# Shaping a nanobody against an antiterminator Q family protein

The starting design is a nanobody for which the calculation finds no reliable way of sitting on its target, an antiterminator Q family protein from Gammaproteobacteria. All structures and effects described here come from computation, not experiment.

Target: MSTVDTDLQLERWGRWVRTSSGIPKCNGIMGRIADMAGGVVGEEPMQDDEAMLIDRLVGMVGNRKSQMHKRALIGWYIHEYETLRALGKAMGVSKDKAGQLKNEAVAWIDGALSGQAAMSA

Starting nanobody: QVQLVESGGGLVQAGGSLRLSCAASGSISRFYEMGWYRQAPGKQREVVATSNSRGRTYYADSVKGRFTISRDNDKNTVDLQMNNLKPEDTADYYCRALHIDRNFEYYIYWGQGTQVTVSS

A model of the two together, with the target as the first chain:
Amino acid sequence: MSTVDTDLQLERWGRWVRTSSGIPKCNGIMGRIADMAGGVVGEEPMQDDEAMLIDRLVGMVGNRKSQMHKRALIGWYIHEYETLRALGKAMGVSKDKAGQLKNEAVAWIDGALSGQAAMSA
Amino acid sequence: QVQLVESGGGLVQAGGSLRLSCAASGSISRFYEMGWYRQAPGKQREVVATSNSRGRTYYADSVKGRFTISRDNDKNTVDLQMNNLKPEDTADYYCRALHIDRNFEYYIYWGQGTQVTVSS
């Protein structure tokens, strides 16, 4: 899976978090409702088990890379800061550092998804 | 401790109006997103309307034009004005809030719900 594909999965995960409760007692239908409701064109709703895998990997980024890497993912994909400058301001780092942290975190997630690192961890 | 308390539910005739209100209490001064969800008997919970802290709103197609979400970030409240109510709007309505803390951890909170019944 390329980092472009991983970026798309993280965007889908962020929408899942914003519009779904994870697993209260629902099935994958909440992800579809959120996608229909949110108006994001051209993306399939994320299934709960897909979203939970990504969520777990994002949690692992905090321990496997750093808490700052995890914060960059949460800020960019859930909070959806409009620019890296805004993300950096929120995180207390420069625009360039925020971008570096985000890209490194995405690359780690990409490697985990491609190499099945979540299963060997 | 975070609590979401819904109010405003009840019985109303078709074509009528109700206003639901949700107040958040506890240590969180501002939620990233608050919204209303509903669950009709025998059906899955569905999103009705959401409002984020930047003013972006969403409405389900079935309520667009009839329902209006409004938010007061200072009071930590989110309201749902429901006009031209129909029997199919009968459901338990739940308030939901998404918080992202200063450490960029996210938390989802639900209210206990308020019943809306629309008689024909």
């Amino acid at each position: 899976m390329s980092t472009v594909d991983t970026d798309l999965q993280l965007e889908r995960w962020g929408r899942w978090v914003r519009t779904s409760s994870g697993i209260p007692k629902c099935n994958g239908i909440m992800g579809r409702i959120a996608d229909m409701a949110g108006g994001v064109v051209g993306e399939e709703p994320m299934q709960d088990d897909e979203a939970m895998l990504i969520d777990r990997l994002v949690g692992m980024v905090g321990n496997r890379k750093s808490q700052m890497h995890k914060r960059a993912l949460i800020g960019w994909y859930i909070h959806e800061y409009e620019t890296l400058r805004a993300l950096g301001k929120a995180m207390g780092v420069s625009k360039d550092k925020a971008g570096q942290l985000k890209n490194e975190a995405v690359a780690w997630i990409d490697g985990a998804l491609s190499g099945q690192a979540a299963m060997s961890a | 401790q975070v609590q979401l308390v819904e109010s405003g539910g009840g019985l109303v005739q078709a074509g009528g109006s109700l206003r639901l209100s949700c107040a958040a209490s506890g240590s969180i001064s501002r939620f990233y997103e608050m919204g209303w969800y509903r669950q009709a008997p025998g059906k899955q919970r569905e999103v009705v309307a959401t409002s984020n802290s930047r003013g972006r709103t969403y409405y389900a197609d079935s309520v667009k034009g009839r329902f209006t979400i409004s938010r007061d970030n200072d009071k930590n409240t989110v309201d749902l004005q429901m006009n031209n109510l129909k029997p199919e709007d009968t459901a338990d309505y739940y308030c939901r809030a998404l918080h992202i803390d200063r450490n960029f951890e996210y938390y989802i909170y639900w209210g206990q719900g308020t019943q809306v019944t629309v008689s024909s």

Residues are numbered sequentially along each chain, without an antibody numbering scheme. Replacements are always in the binder, and each trial is compared with the running best, initially the starting design.

## CDR1, CDR2 and their neighbours

In trial 1, what do Y32->S in CDR1 and R54->S in CDR2 do?

Result: The pair is predicted to improve binding and becomes the running best. A defined pose emerges, with S32 grazing the target's H79 and S54 making no lasting contact.

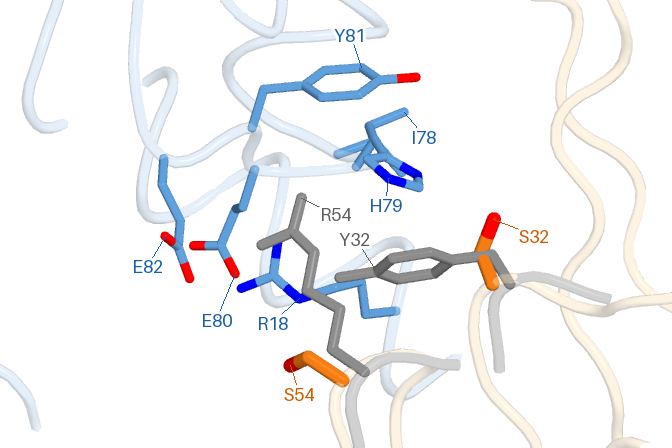
Y32->S and R54->S near target R18 and I78 to E82, with old side chains gray, new ones orange and target residues blue. The close-ups each come from a single predicted structure, whose polar contacts are dashed; a bond that most other predictions lack is treated as absent in the text.

What happens when trial 2 restores the arginine with S54->R?

Result: The calculation favors it, and it is kept. The binder shifts, and R54 reaches far enough to hydrogen-bond to the backbone of target H79. This suggests that the earlier gain came from replacing Y32.

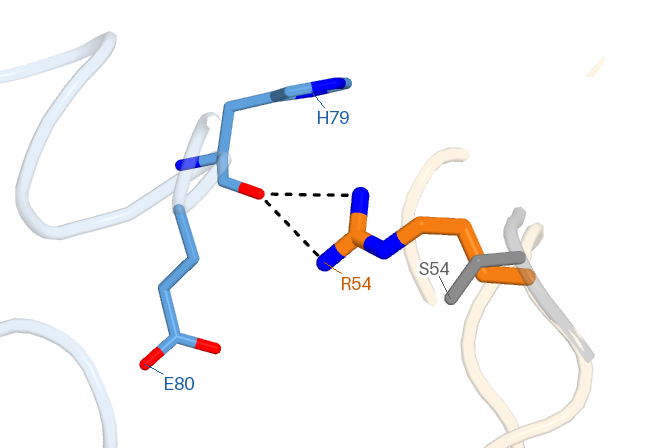
S54->R beside target H79 and E80.

How does trial 3 fare with S32->I in CDR1 and H99->D in CDR3?

Result: It comes out ahead in the prediction and is carried forward. I32 rests against target H79, which serine only grazed, while position 99 stays unengaged. The pose moves and R54 loses its hydrogen bond. Added nonpolar contact is a plausible cause, though neither replacement is tested alone.

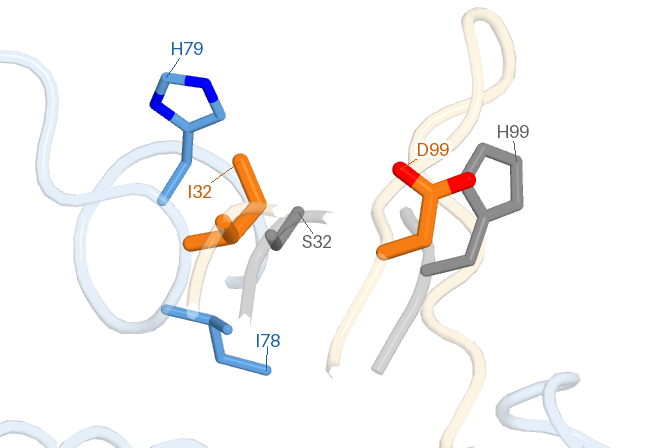
S32->I and H99->D, with target I78 and H79.

Does R54->H in CDR2 matter in trial 4?

Result: Predicted binding is essentially unchanged, so the running best stands. R54 now only brushes target H79, E80 and E82, so histidine gives up little by losing touch. Elsewhere, binder I32 meets target I78 and binder R96 meets target S20.

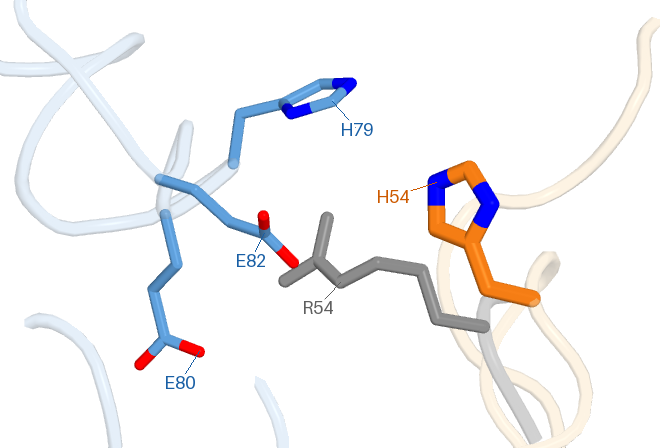
R54->H near target H79, E80 and E82.

What follows from T50->L in CDR2 and I108->S in CDR3 in trial 5?

Result: The pair is strongly disfavored by the calculation and is dropped. In a shifted pose, L50 gains contact with target T19 and binder R54 with target E82, while S108 loses isoleucine's faint touch on target V17. These contacts do not explain so large a setback.

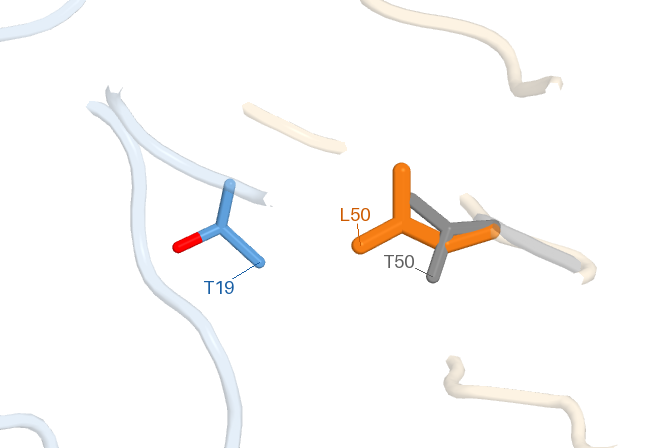
T50->L beside target T19, with the old binder overlaid on the new pose.

What does trial 6 show with R54->Q in CDR2?

Result: The prediction is about level, and arginine stays. Glutamine holds no target residue. The binder moves, its E33 forming a salt bridge with target R18 and its R96 meeting target S20, without net benefit.

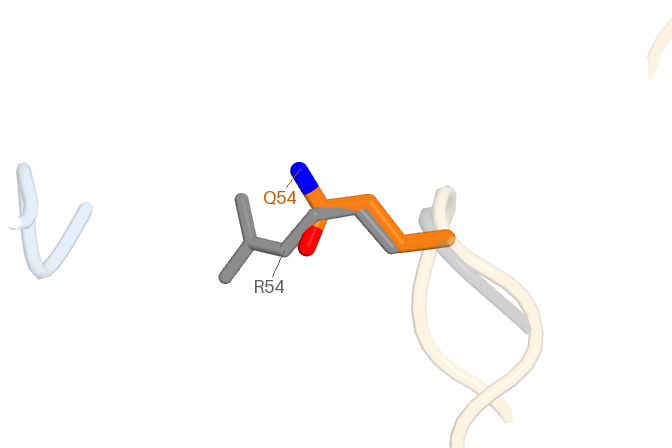
R54->Q, with the old binder overlaid on the new pose and no target residue close enough to draw.

How do I32->Y in CDR1 and E105->K in CDR3 perform in trial 7?

Result: They are predicted to impair binding severely and are discarded. No reliable pose remains. In the running best, I32 lies against target H79 and E105 pairs with target K70. Lysine would put like charges together, although the tyrosine may also contribute.

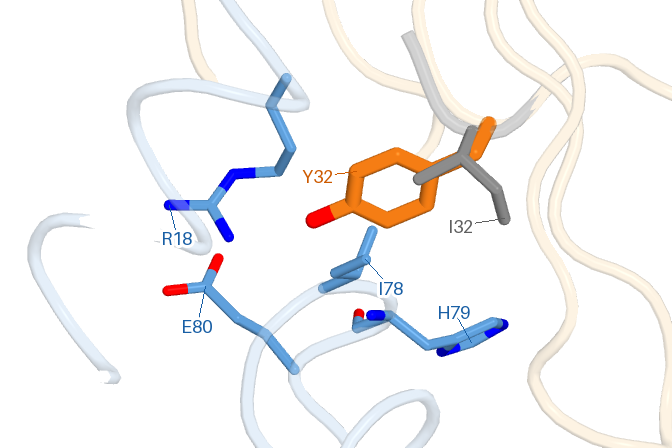
I32->Y overlaid on the earlier pose, near target R18, I78, H79 and E80.

In trial 8, what comes of R54->T and Y58->D, both in CDR2?

Result: This variant is favored by the calculation and becomes the running best. T54 gives up arginine's glancing contacts, while D58 lies against target K25, where tyrosine had no steady partner. An acid should suit that lysine, though no salt bridge is modelled and the replacements are not separated. As the pose shifts, binder I32 gains target I78 and binder E33 pairs with target R18, while binder F104 leaves target I74.

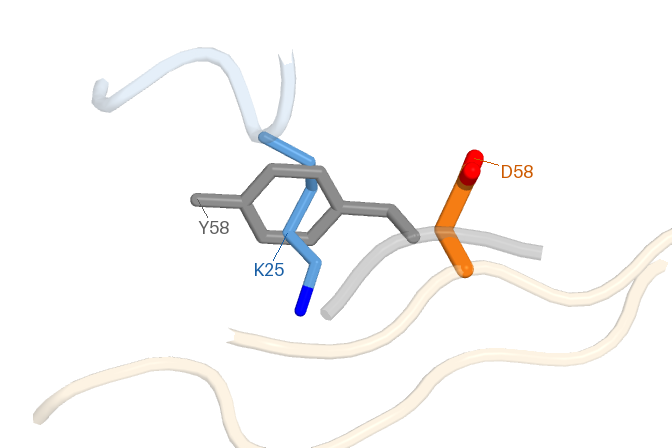
Y58->D beside target K25.

## The loops facing the target's helices

What is the effect of Y59->Q in CDR2 and R96->E in CDR3 in trial 9?

Result: The pair falls far behind in the prediction and is not kept. The binder no longer has a defined placement. Y59 has no steady partner in the running best, but R96 hydrogen-bonds to the backbone of target V17 and R18 and lies against S20. Glutamate cannot donate such bonds, a likely reason for the loss.

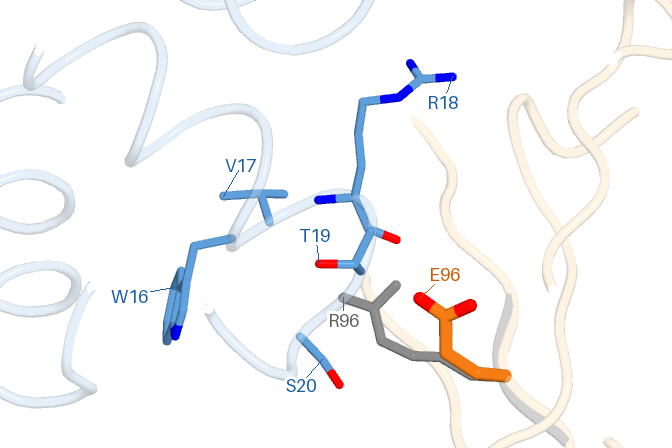
R96->E overlaid on the earlier pose, near target W16 to S20.

What does I32->Y in CDR1 do alone in trial 10?

Result: It is predicted to impair binding greatly, so isoleucine stays. I32 nestles against target I78 and H79, whereas tyrosine leans on R18 and H79 and hydrogen-bonds to the backbone of I78 and H79. The binder shifts: its F104 regains target I74, but its I100 loses that residue and its E33 loses the salt bridge to R18. The larger ring seems to gain bonds at the expense of the surrounding fit.

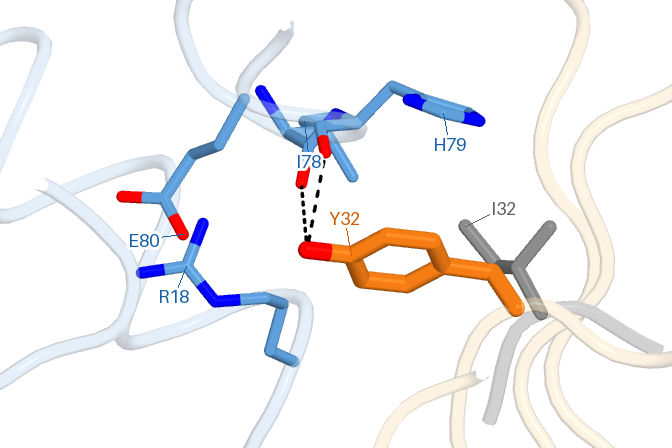
I32->Y among target R18, I78, H79 and E80.

Does S53->N in CDR2 make a difference in trial 11?

Result: The calculation rates it about the same, and it is not adopted. Asparagine skims target H79, where serine had no lasting contact, while the pose moves and binder I32 loses target I78.

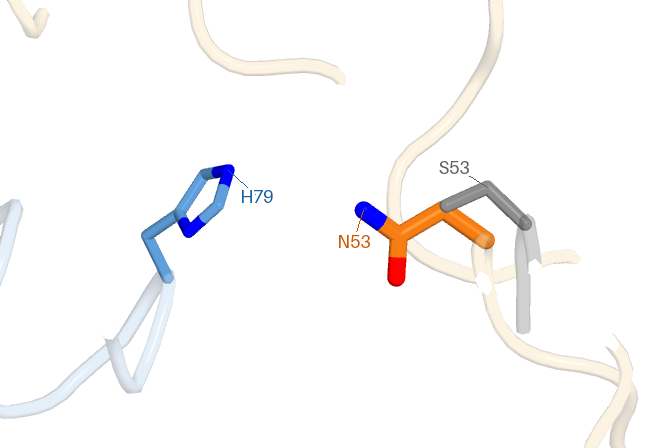
S53->N near target H79, with the old binder overlaid on the new pose.

How does trial 12 turn out with N52->T in CDR2 and I100->Y in CDR3?

Result: It is heavily disfavored by the calculation and set aside. No dependable pose is found. N52 only grazes target R18 in the running best, whereas I100 sits against I74, I78 and H79. Tyrosine may be too bulky for that largely nonpolar patch, though it is not tested alone.

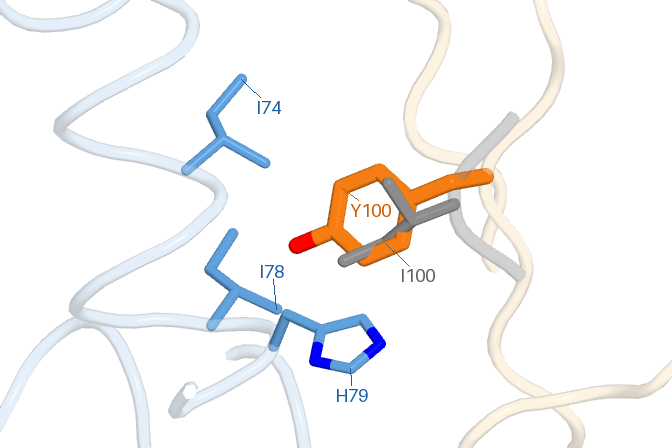
I100->Y overlaid on the earlier pose, near target I74, I78 and H79.

What about I32->S in CDR1 with R96->Q in CDR3, in trial 13?

Result: The variant comes out far behind in the prediction and is dropped. It has no settled pose. Serine offers less surface to target I78 and H79, and glutamine lacks arginine's reach and charge for the backbone of V17 and R18. Either change could be responsible.

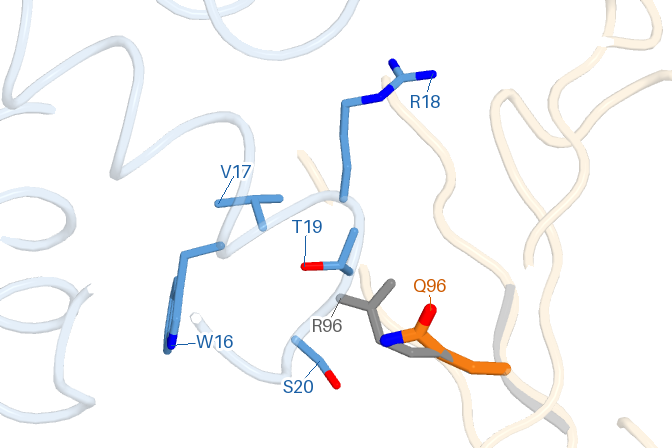
R96->Q overlaid on the earlier pose, near target W16 to S20.

## CDR3 and the surrounding positions

In trial 14, what do L98->M and E105->D, both in CDR3, bring?

Result: They are predicted to impair binding sharply and are left behind. M98 keeps target R18 but trades V17 for I78. D105 loses the salt bridge to target K70, perhaps because aspartate is one carbon shorter. In the shifted pose, binder I32 loses I78, while binder R45 and F104 gain target I23 and I74, respectively.

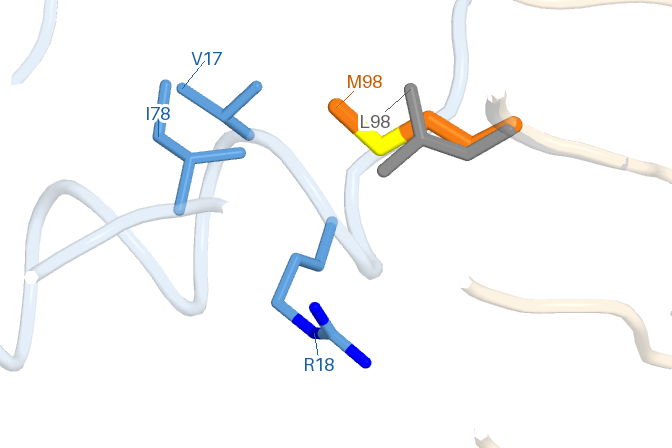
L98->M near target V17, R18 and I78, with the old binder overlaid on the new pose.

How does trial 15 fare with I32->Y in CDR1 and D58->N in CDR2?

Result: The calculation strongly disfavors it, and the running best holds. No clear pose survives. Asparagine removes the charge beside target K25, but tyrosine in place of I32, against target I78 and H79, is already costly alone, so the role of D58 stays uncertain.

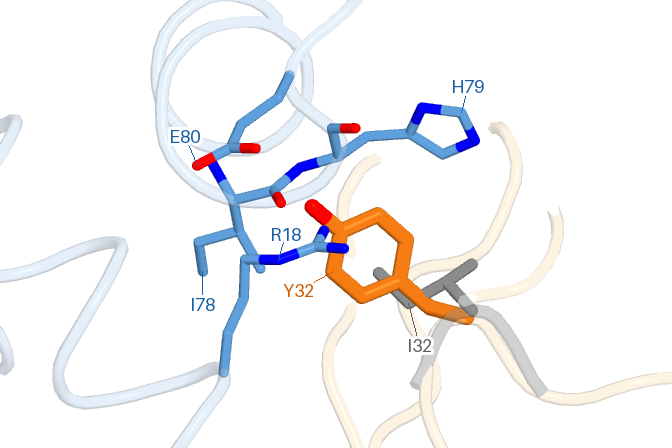
I32->Y overlaid on the earlier pose, beside target R18, I78, H79 and E80.

What happens with Y59->D in CDR2 and F104->Y in CDR3 in trial 16?

Result: The pair lands far behind in the prediction and is discarded. Position 59 stays unengaged. F104 lies against target R71, G75, A90 and M91, while tyrosine keeps only R71 and adds I74. Binder Y106 also gains contact with target D55. The added hydroxyl may fit poorly in this mostly nonpolar site.

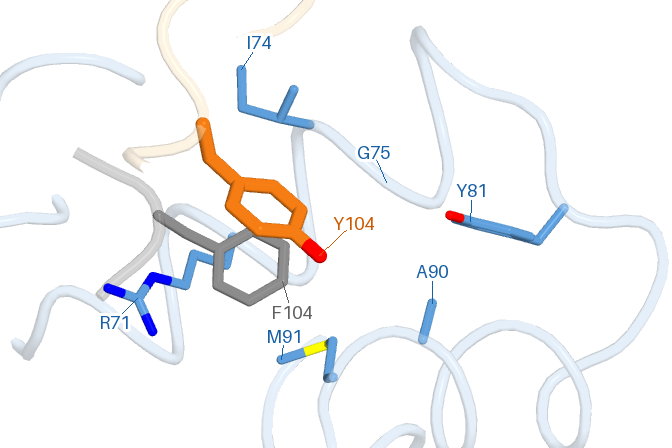
F104->Y among target R71, I74, G75, Y81, A90 and M91.

What do Y59->R in CDR2 and L98->Y in CDR3 produce in trial 17?

Result: They are predicted to impair binding markedly and are not retained. The binder finds no reliable placement. L98 fits against target V17 and R18, where a ring could crowd the interface. Yet every variant that replaces Y59 fares badly, so that residue may matter despite lacking a steady contact.

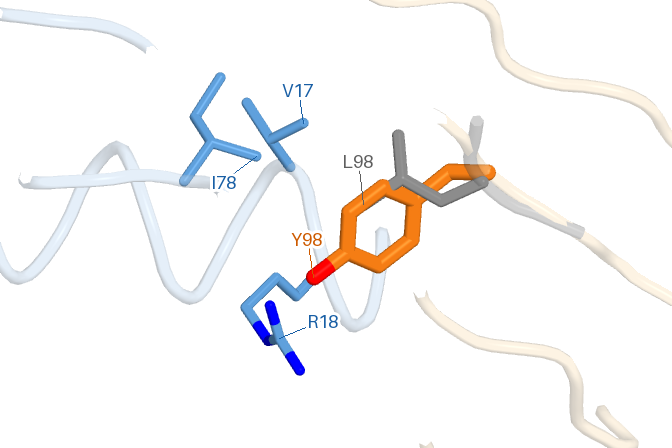
L98->Y overlaid on the earlier pose, near target V17, R18 and I78.

In trial 18, what is the effect of D58->Y in CDR2 and N103->G in CDR3?

Result: The pair is disfavored by the calculation and is dropped. The pose moves, Y58 loses aspartate's contact with target K25, and G103 only brushes target R71, to which N103 makes a backbone hydrogen bond. Glycine may loosen the loop, but the two effects cannot be separated.

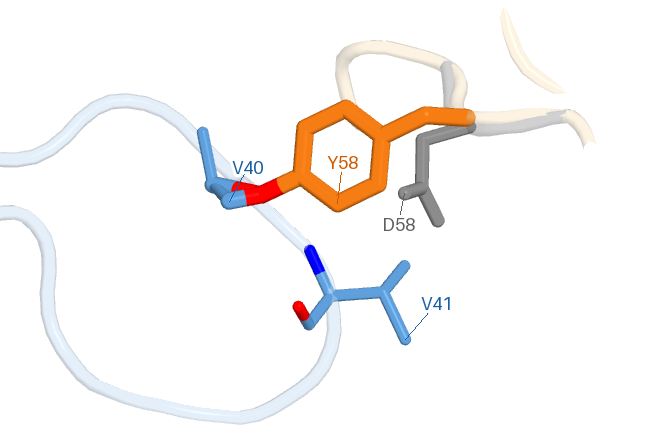
D58->Y near target V40 and V41, with the old binder overlaid on the new pose.

## What this target wants from a binder

The best design overall comes from trial 8 and carries Y32->I, R54->T, Y58->D and H99->D. It is far ahead of the start in the prediction, with a confidently modelled interface.

Final nanobody: QVQLVESGGGLVQAGGSLRLSCAASGSISRFIEMGWYRQAPGKQREVVATSNSTGRTDYADSVKGRFTISRDNDKNTVDLQMNNLKPEDTADYYCRALDIDRNFEYYIYWGQGTQVTVSS

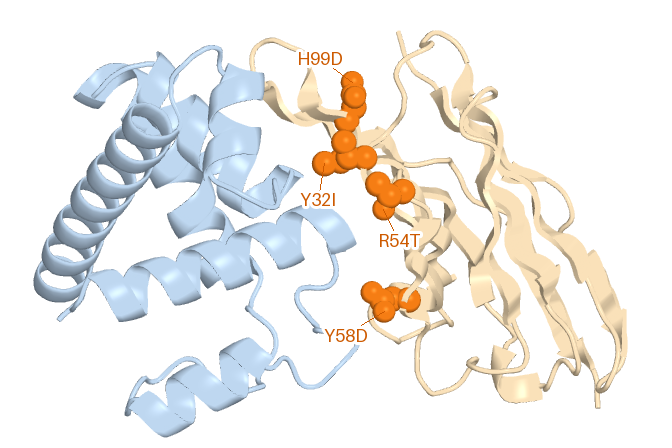
The final complex, with the target pale blue, the binder pale orange and side chains that differ from the start as orange spheres.

The predictions favor branched nonpolar side chains against the target's helices: binder I32 on I78 and H79, I100 on I74, I78 and H79, and L98 on V17 and R18. They also favor phenylalanine at binder position 104, against target R71, G75, A90 and M91.

Around this core, the favored design places acids beside the target's basic residues, with E33 at R18, E105 at K70 and D58 near K25. Hydrogen bonds link binder R96 to the backbone of target V17 and R18, N103 to target R71, framework Y37 to the backbone of target T19, and Y106 to target D55. Y106 also covers target V17 and I78. Binder positions 53 and 54 appear tolerant.

The clearest thing to avoid is tyrosine at binder position 32. With less certainty, because these replacements come in pairs, the predictions also argue against tyrosine at 98, 100 or 104, losing R96 or Y59, and shortening E105 or reversing its charge.